Interviewer: The target is an AraC-type arabinose-binding/dimerisation domain-containing protein from Bacillales, and the binder is an antibody Fv. What surface does it cover?

The target sequence, possibly one domain of the protein: METKETPNVLDEKVKNSAAVLQMANAKVMNIQLRKGESIPEHHADAEVVIVVRKGRVQFTSEGETLEATPENVLHLAPMEKHQLLAAEDSDLLVFQIKA

The starting Fv: VH: QVQLQQSGADLVRPGASVKLSCTASGFPISMDEIHWVKQRPEQGLEWIGRINPGTGDTKYAPKFQDKATLTADTSSNTAYLQLSSLTSEDTAVYYCGRGMYINSWGQGTTLTVSS VL: DIVMTQSQKLMSTSVGDRVSITCKASQIVKTNVAWYQQKPGQSPKPLIYLASVRNTGVPDRFTGSGSGTDFTLTINNVQSDDLADYFCLQYFSYPYTFGAGTKLELK

Co-folded model of the target and the binder:
């Protein structure tokens, strides 16, 4: 078993994206955003699961908008385009899972 | 500290083309979207378009589809707005901005189109 | 194109007053509305995004409200430093569109 560090870097950067773990069928990313920062529209060729560790992030996909918070879990289908906007300083784990 | 530094004022003749630049510091433009906005005193603010430099994807307002070309060079952290077939209607201040709702703005570039 | 209408072009006020600036979208834009302050010779300064979330560093006397089509920027306890142009932006769908602006001036 192993641990991977995901230190908070928002005192130095307005946003950050980093690979955390790479497995045979899955990749784990950490995204950190200062309040008001965003990630432009993109997609993944995988099932995407988003867990918010801190903060509050608006996700938009095909005109529909959901708010991701530590109290929920967000799922995006393969090739589903999406973008995100942080309503607070936020820290996300992103799981990209291939079938 | 996030900053957008735009190229200096320009005076050009009708019919020419011009390329305006917007250099970012404090963030890589490859992780962002860069917008361009035109401002004239009588016409207010008009969104020209945006580019996602990481993917190269662009969107244009219909009014600017045949007027403007957005490009970016991620190695120099610089976005560009090219305006073609200039007329007096293109005389304006042009802003670049970053972020989904344009959260940071450059200082603006004054373009004057005059014979 | 979604039209953002600011029906008031000019508003006169006094220091200490409460002012409400409105913006109406021609179609539903949910909460994808931002507000900006612009002073002469300066770039626009973002105040509010997501209709009601203040940008970092914006005083809490600035508040945004609304969803759907009707949006309001309220300035409580107006200060002389608040005299500027104010405009809304919808960033719900392309093309992005701005309101024509509301100038706030002192009586």

Designer: Mostly strands and their adjoining loops: Val14 to Asn16, Lys35 to Pro40, Gln83 to Ala87, and an area around Gln58 and Glu64. HC and LC mark the binder's heavy and light chains, each numbered sequentially, and unprefixed residues belong to the target. Every structure here is predicted, and every outcome is computed from those models rather than measured.

Interviewer: The first mutant combines HC Met31Asp and HC Asp32Tyr. What do the original residues do?

Designer: In CDR-H1, HC Met31 rests against Lys15 and Asn16, and its backbone hydrogen-bonds to Lys15. HC Asp32 forms a salt bridge with Lys15, though it also lies near the acidic Glu37. Predicted affinity falls sharply, and the mutant has no reliable placement. Losing both the packing and the charge pair may be responsible, but the effects can't be separated.

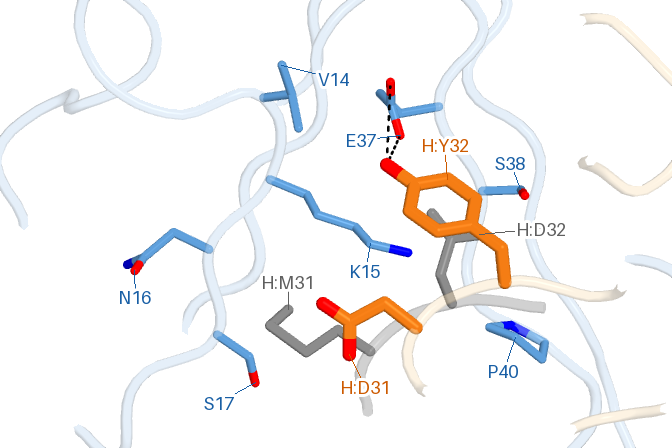
HC Met31Asp and HC Asp32Tyr near Lys15, Asn16 and Glu37, with old side chains gray, new ones orange and target residues blue. Each close-up shows one of several predicted models, with close polar atoms joined by dashes; a bond that most other predictions lack is treated as absent in the text.

Interviewer: What about HC Met100Gln?

Designer: This CDR-H3 methionine lies against Ser38, Gln83 and Leu85, with a backbone hydrogen bond to Ser38. The calculation strongly disfavors the mutation, and no trustworthy pose emerges. A polar amide may suit Leu85 less well in this design, but that is tentative.

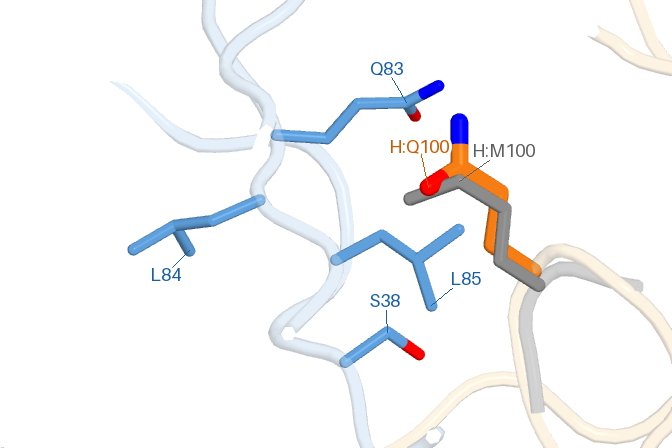
HC Met100Gln overlaid on the earlier pose, beside Ser38, Gln83 and Leu85.

Interviewer: And HC Asn103Asp?

Designer: HC Asn103, also in CDR-H3, hydrogen-bonds to the backbone of Gly36. The change is predicted to be highly deleterious, leaving the binding mode uncertain. Aspartate lacks the amide's hydrogen-bond donor and would bring negative charge near Glu37, either of which could explain it. The starting design remains the current lead.

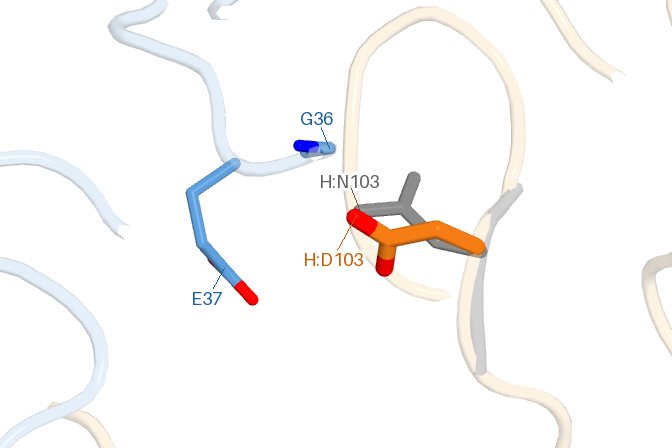
HC Asn103Asp overlaid on the earlier pose, near Gly36 and Glu37.

Interviewer: How do LC Val53Glu and LC Asn55Ser fare together?

Designer: Both sit in CDR-L2, where LC Val53 only grazes Lys35 and Ala87, and LC Asn55 has no lasting contact. Predicted affinity rises, and this becomes the current lead. LC Glu53 makes a salt bridge with Lys35, while LC Ser55 stays clear of the target. Nearby, a hydrogen bond to the Gly36 backbone is lost by LC Tyr49 and gained by HC Tyr101. The charge pair is a plausible contributor, though neither mutation is isolated.

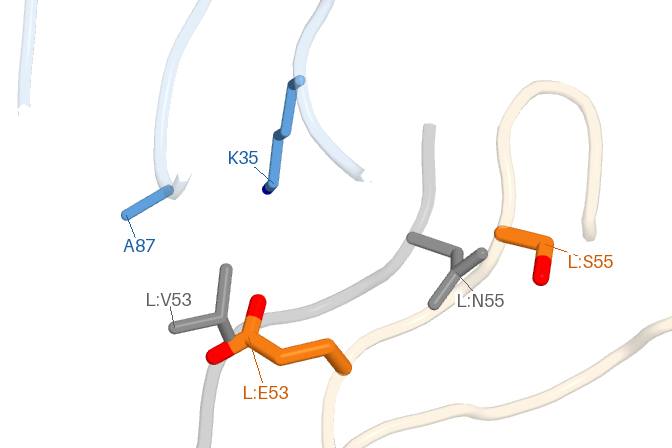
LC Val53Glu and LC Asn55Ser, shown with Lys35 and Ala87.

Interviewer: Next are HC Arg98His and LC Lys30Arg.

Designer: HC Arg98, in CDR-H3, forms a salt bridge with Glu37 despite the like charge of Lys15 nearby. LC Lys30, in CDR-L1, just brushes Gly63 in the current lead. The pair is disfavored by the calculation. HC His98 offers Glu37 only a hydrogen bond, and LC Arg30 remains marginal. The heavy chain gains contacts around Val14, but HC Met31 loses its hydrogen bond to Lys15. Giving up the salt bridge for a mostly neutral histidine is the likelier cost.

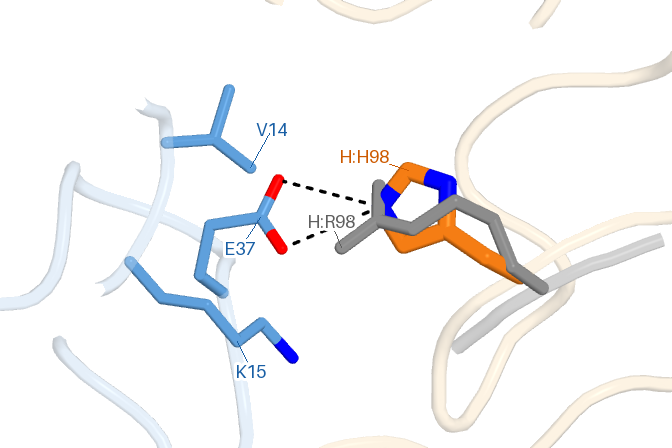
HC Arg98His beside Val14, Lys15 and Glu37.

Interviewer: What happens with HC Tyr101Ala?

Designer: This CDR-H3 tyrosine sits against Gly36 and hydrogen-bonds to its backbone. The mutation is predicted to be beneficial and joins the current lead. The alanine hardly reaches Leu85, but LC Tyr49 regains its packing on Lys35 and its hydrogen bond to Gly36, and HC Asp32 settles against Lys15. The gain comes even though LC Glu53 loses its bridge to Lys35. Perhaps the large ring was crowding its neighbors.

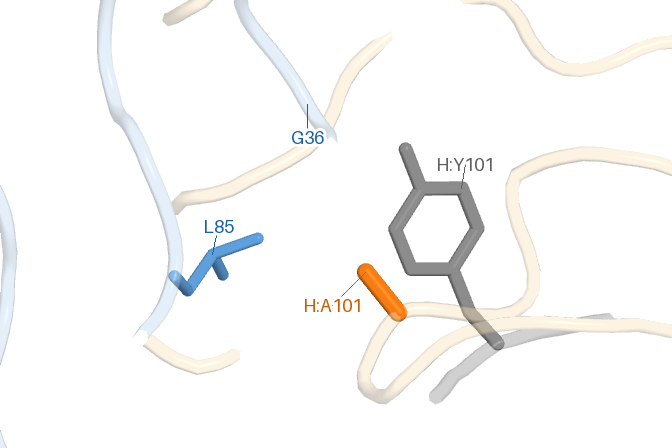
HC Tyr101Ala next to Gly36 and Leu85.

Interviewer: Then HC Gly99Tyr with LC Arg54Gln?

Designer: HC Gly99, in CDR-H3, lightly touches Ser38, and LC Arg54, in CDR-L2, hydrogen-bonds to Lys35 through its backbone. Predicted affinity falls steeply, with no dependable pose. Glutamine could in principle keep a backbone bond, so I suspect the ring lacks room or the loop needs glycine's flexibility. Neither change is tested alone.

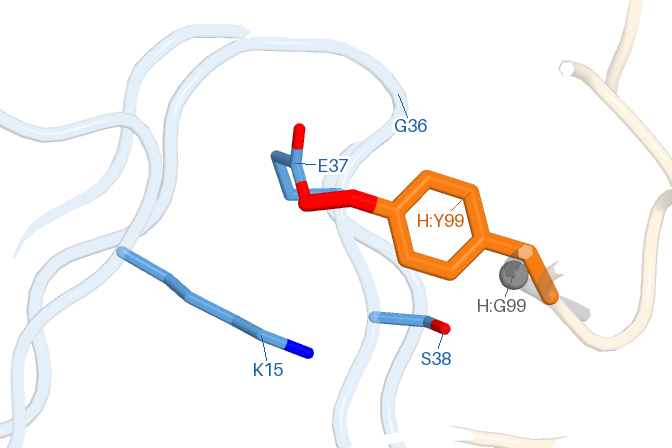
HC Gly99Tyr near Lys15, Gly36, Glu37 and Ser38.

Interviewer: What about LC Tyr49Arg plus LC Leu50Ala?

Designer: LC Tyr49, a framework residue, covers Lys35, Gly36 and Ala87 and hydrogen-bonds to the backbones of Gly36 and Ala87. LC Leu50, in CDR-L2, packs against Gln58, Leu85 and Ala87. This mutant is heavily disfavored by the calculation and cannot be placed with confidence. It probably strips nonpolar cover from this patch while putting positive charge near Lys35.

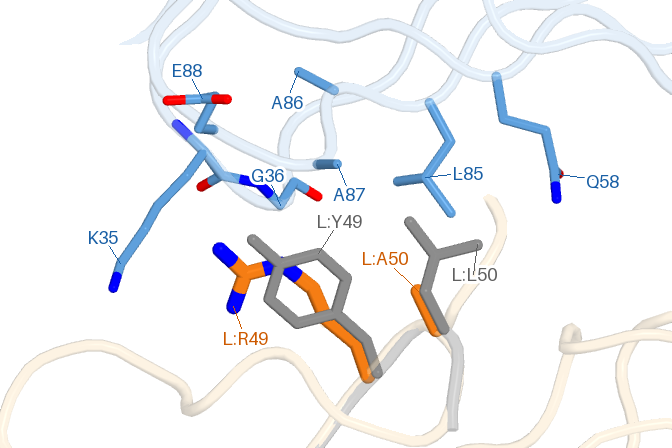
LC Tyr49Arg and LC Leu50Ala overlaid on the earlier pose, near Lys35, Gly36, Gln58, Leu85 and Ala87.

Interviewer: And LC Tyr49Phe with LC Leu50Glu?

Designer: The same tyrosine over Gly36 and leucine over Leu85 are replaced. The combination is predicted to be strongly deleterious, again without a credible pose. Phenylalanine keeps the ring, so the more suspect change is a carboxylate against nonpolar Leu85 and Ala87. The current lead stands.

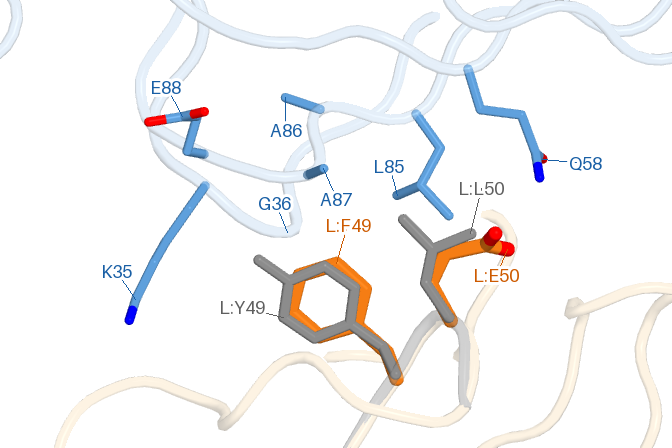
LC Tyr49Phe and LC Leu50Glu overlaid on the earlier pose, near Gly36, Gln58, Leu85 and Ala87.

Interviewer: Suppose LC Tyr49Phe is paired with LC Thr31Asn.

Designer: LC Thr31, in CDR-L1, scarcely reaches Gln58, while LC Tyr49 has the packing and hydrogen bonds just described. Predicted affinity rises, and both mutations enter the current lead. LC Asn31 hydrogen-bonds to Gln58, a natural pairing of amides. LC Phe49 gives up the hydrogen bonds but covers Lys35, Gly36, Ala87 and now Leu85. Credit can't be divided, but the hydroxyl appears dispensable, which points further to LC Leu50Glu as the previous mutant's problem.

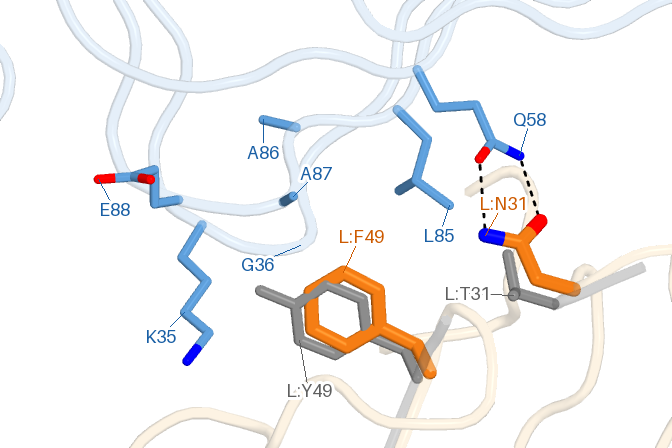
LC Tyr49Phe and LC Thr31Asn with Lys35, Gly36, Gln58, Leu85 and Ala87.

Interviewer: How about LC Asn32Ile and LC Phe92Tyr?

Designer: LC Asn32, in CDR-L1, hydrogen-bonds to Gln58, and LC Phe92, in CDR-L3, skims Gly63. The pair is predicted to be roughly neutral and is not kept. Isoleucine makes only glancing contact with Gln58, Thr60 and Thr65, while the tyrosine hydrogen-bonds to the Gly63 backbone. The lost and gained bonds may offset each other.

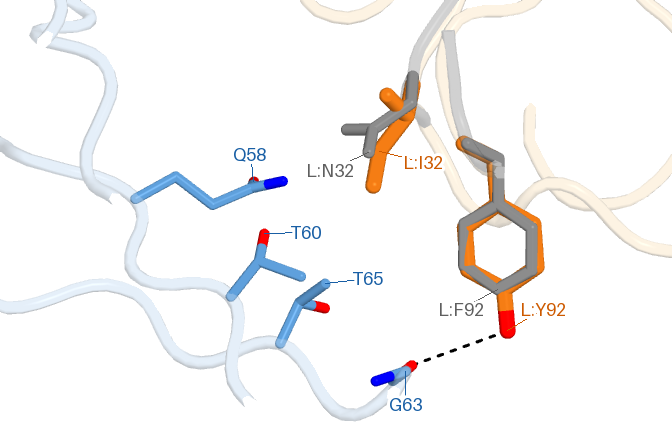
LC Asn32Ile and LC Phe92Tyr near Gln58, Thr60, Gly63 and Thr65.

Interviewer: Now HC Met100Gln comes with LC Glu53Val.

Designer: In the current lead, HC Met100 packs against Gln83 and Leu85 and keeps its backbone bond to Ser38. LC Glu53 touches Ala87, and its salt bridge is now with Arg56. Predicted affinity is essentially unchanged, so the lead stays. HC Gln100 preserves the methionine's contacts, and LC Val53 touches Ala87 without the bridge. The contacts don't explain why glutamine fared so badly earlier. Its effect seems to depend on the rest of the design, and the salt bridge looks optional here.

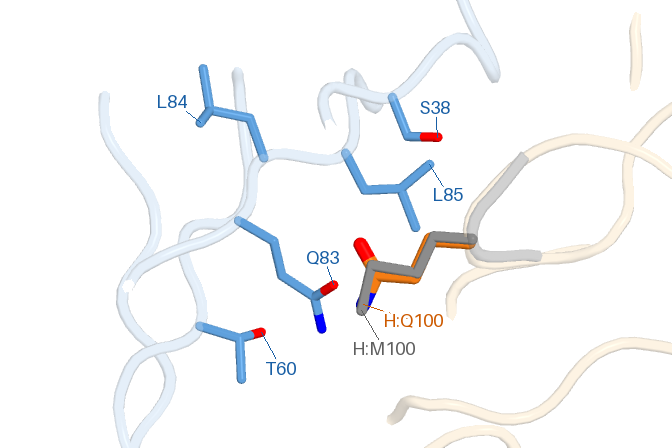
HC Met100Gln beside Ser38, Gln83 and Leu85.

Interviewer: What does HC Arg98Gly do?

Designer: It removes the arginine that pairs with Glu37 and lies near Lys15. Predicted affinity falls. Glycine makes no sustained contact with the target. As this mutation stands alone, it suggests that the salt bridge outweighs any repulsion from Lys15, though a looser loop could also contribute.

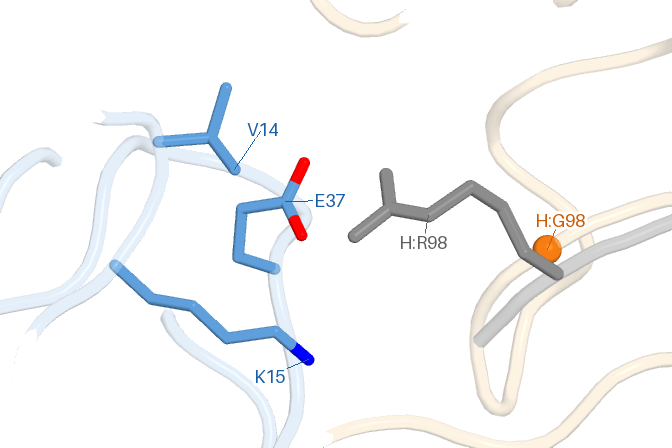
HC Arg98Gly near Val14, Lys15 and Glu37.

Interviewer: And HC Arg98Ser together with LC Tyr91Ser?

Designer: HC Arg98 is the partner of Glu37, and LC Tyr91, in CDR-L3, leans on Leu85. The calculation disfavors this mutant. Neither serine holds a contact, and LC Asn32 loses its bond to Gln58, though HC Glu33 and HC Met100 gain packing on Pro40 and Ser38. The result fits the other arginine replacements, so the tyrosine's own share is unclear.

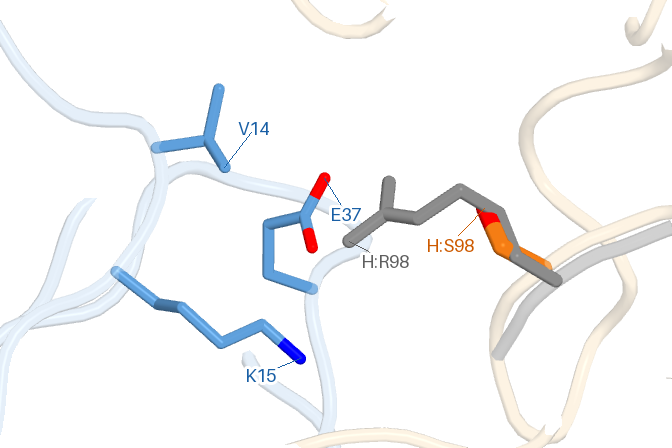
HC Arg98Ser with Val14, Lys15 and Glu37.

Interviewer: What about LC Phe49Asn?

Designer: That ring spans Lys35, Gly36, Leu85 and Ala87. Replacing it is predicted to be deleterious. Asparagine keeps only a faint contact with Gly36, and new packing of LC Phe92 on Gly63 doesn't compensate. A small polar side chain probably can't cover the patch as tyrosine or phenylalanine does.

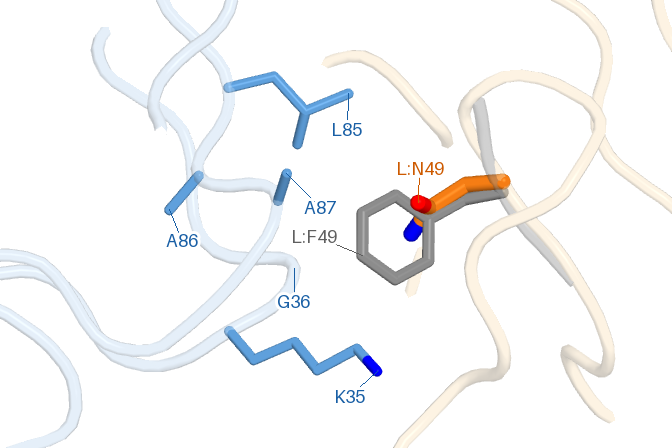
LC Phe49Asn beside Lys35, Gly36, Leu85 and Ala87.

Interviewer: Which design comes out best overall?

Designer: The current lead, carrying HC Tyr101Ala, LC Thr31Asn, LC Tyr49Phe, LC Val53Glu and LC Asn55Ser. Its predicted affinity is far above that of the start, and its interface is modelled with confidence.

Its sequence is: VH: QVQLQQSGADLVRPGASVKLSCTASGFPISMDEIHWVKQRPEQGLEWIGRINPGTGDTKYAPKFQDKATLTADTSSNTAYLQLSSLTSEDTAVYYCGRGMAINSWGQGTTLTVSS VL: DIVMTQSQKLMSTSVGDRVSITCKASQIVKNNVAWYQQKPGQSPKPLIFLASERSTGVPDRFTGSGSGTDFTLTINNVQSDDLADYFCLQYFSYPYTFGAGTKLELK

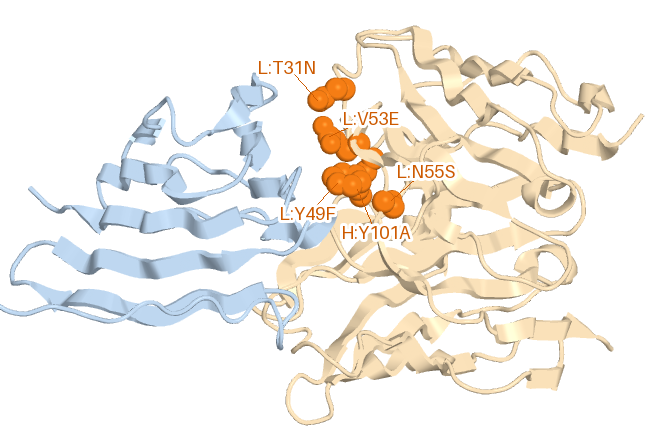
The whole final complex, with the target pale blue, the binder pale orange and side chains that differ from the start as orange spheres.

Interviewer: So what does this target want from a binder?

Designer: The predictions favor nonpolar cover around Gly36, Leu85 and Ala87, with an aromatic ring at LC 49 and leucine at LC 50, supported by LC Tyr91. For Glu37 they favor arginine at HC 98, and for the Gly36 backbone, asparagine at HC 103. Alanine is preferred to tyrosine at HC 101.

With less certainty, since these change only in pairs, they favor HC Met31 and HC Asp32 against Lys15, glycine at HC 99, and an amide at LC 31 for Gln58. Methionine is the safer choice at HC 100, while an acid at LC 53 suits Lys35 or Arg56 but seems dispensable.

They argue against aspartate at HC 103, losing the arginine at HC 98, and probably bulk at HC 99. They also disfavor small or charged side chains at LC 49 and LC 50, where the target offers a largely nonpolar patch to cover.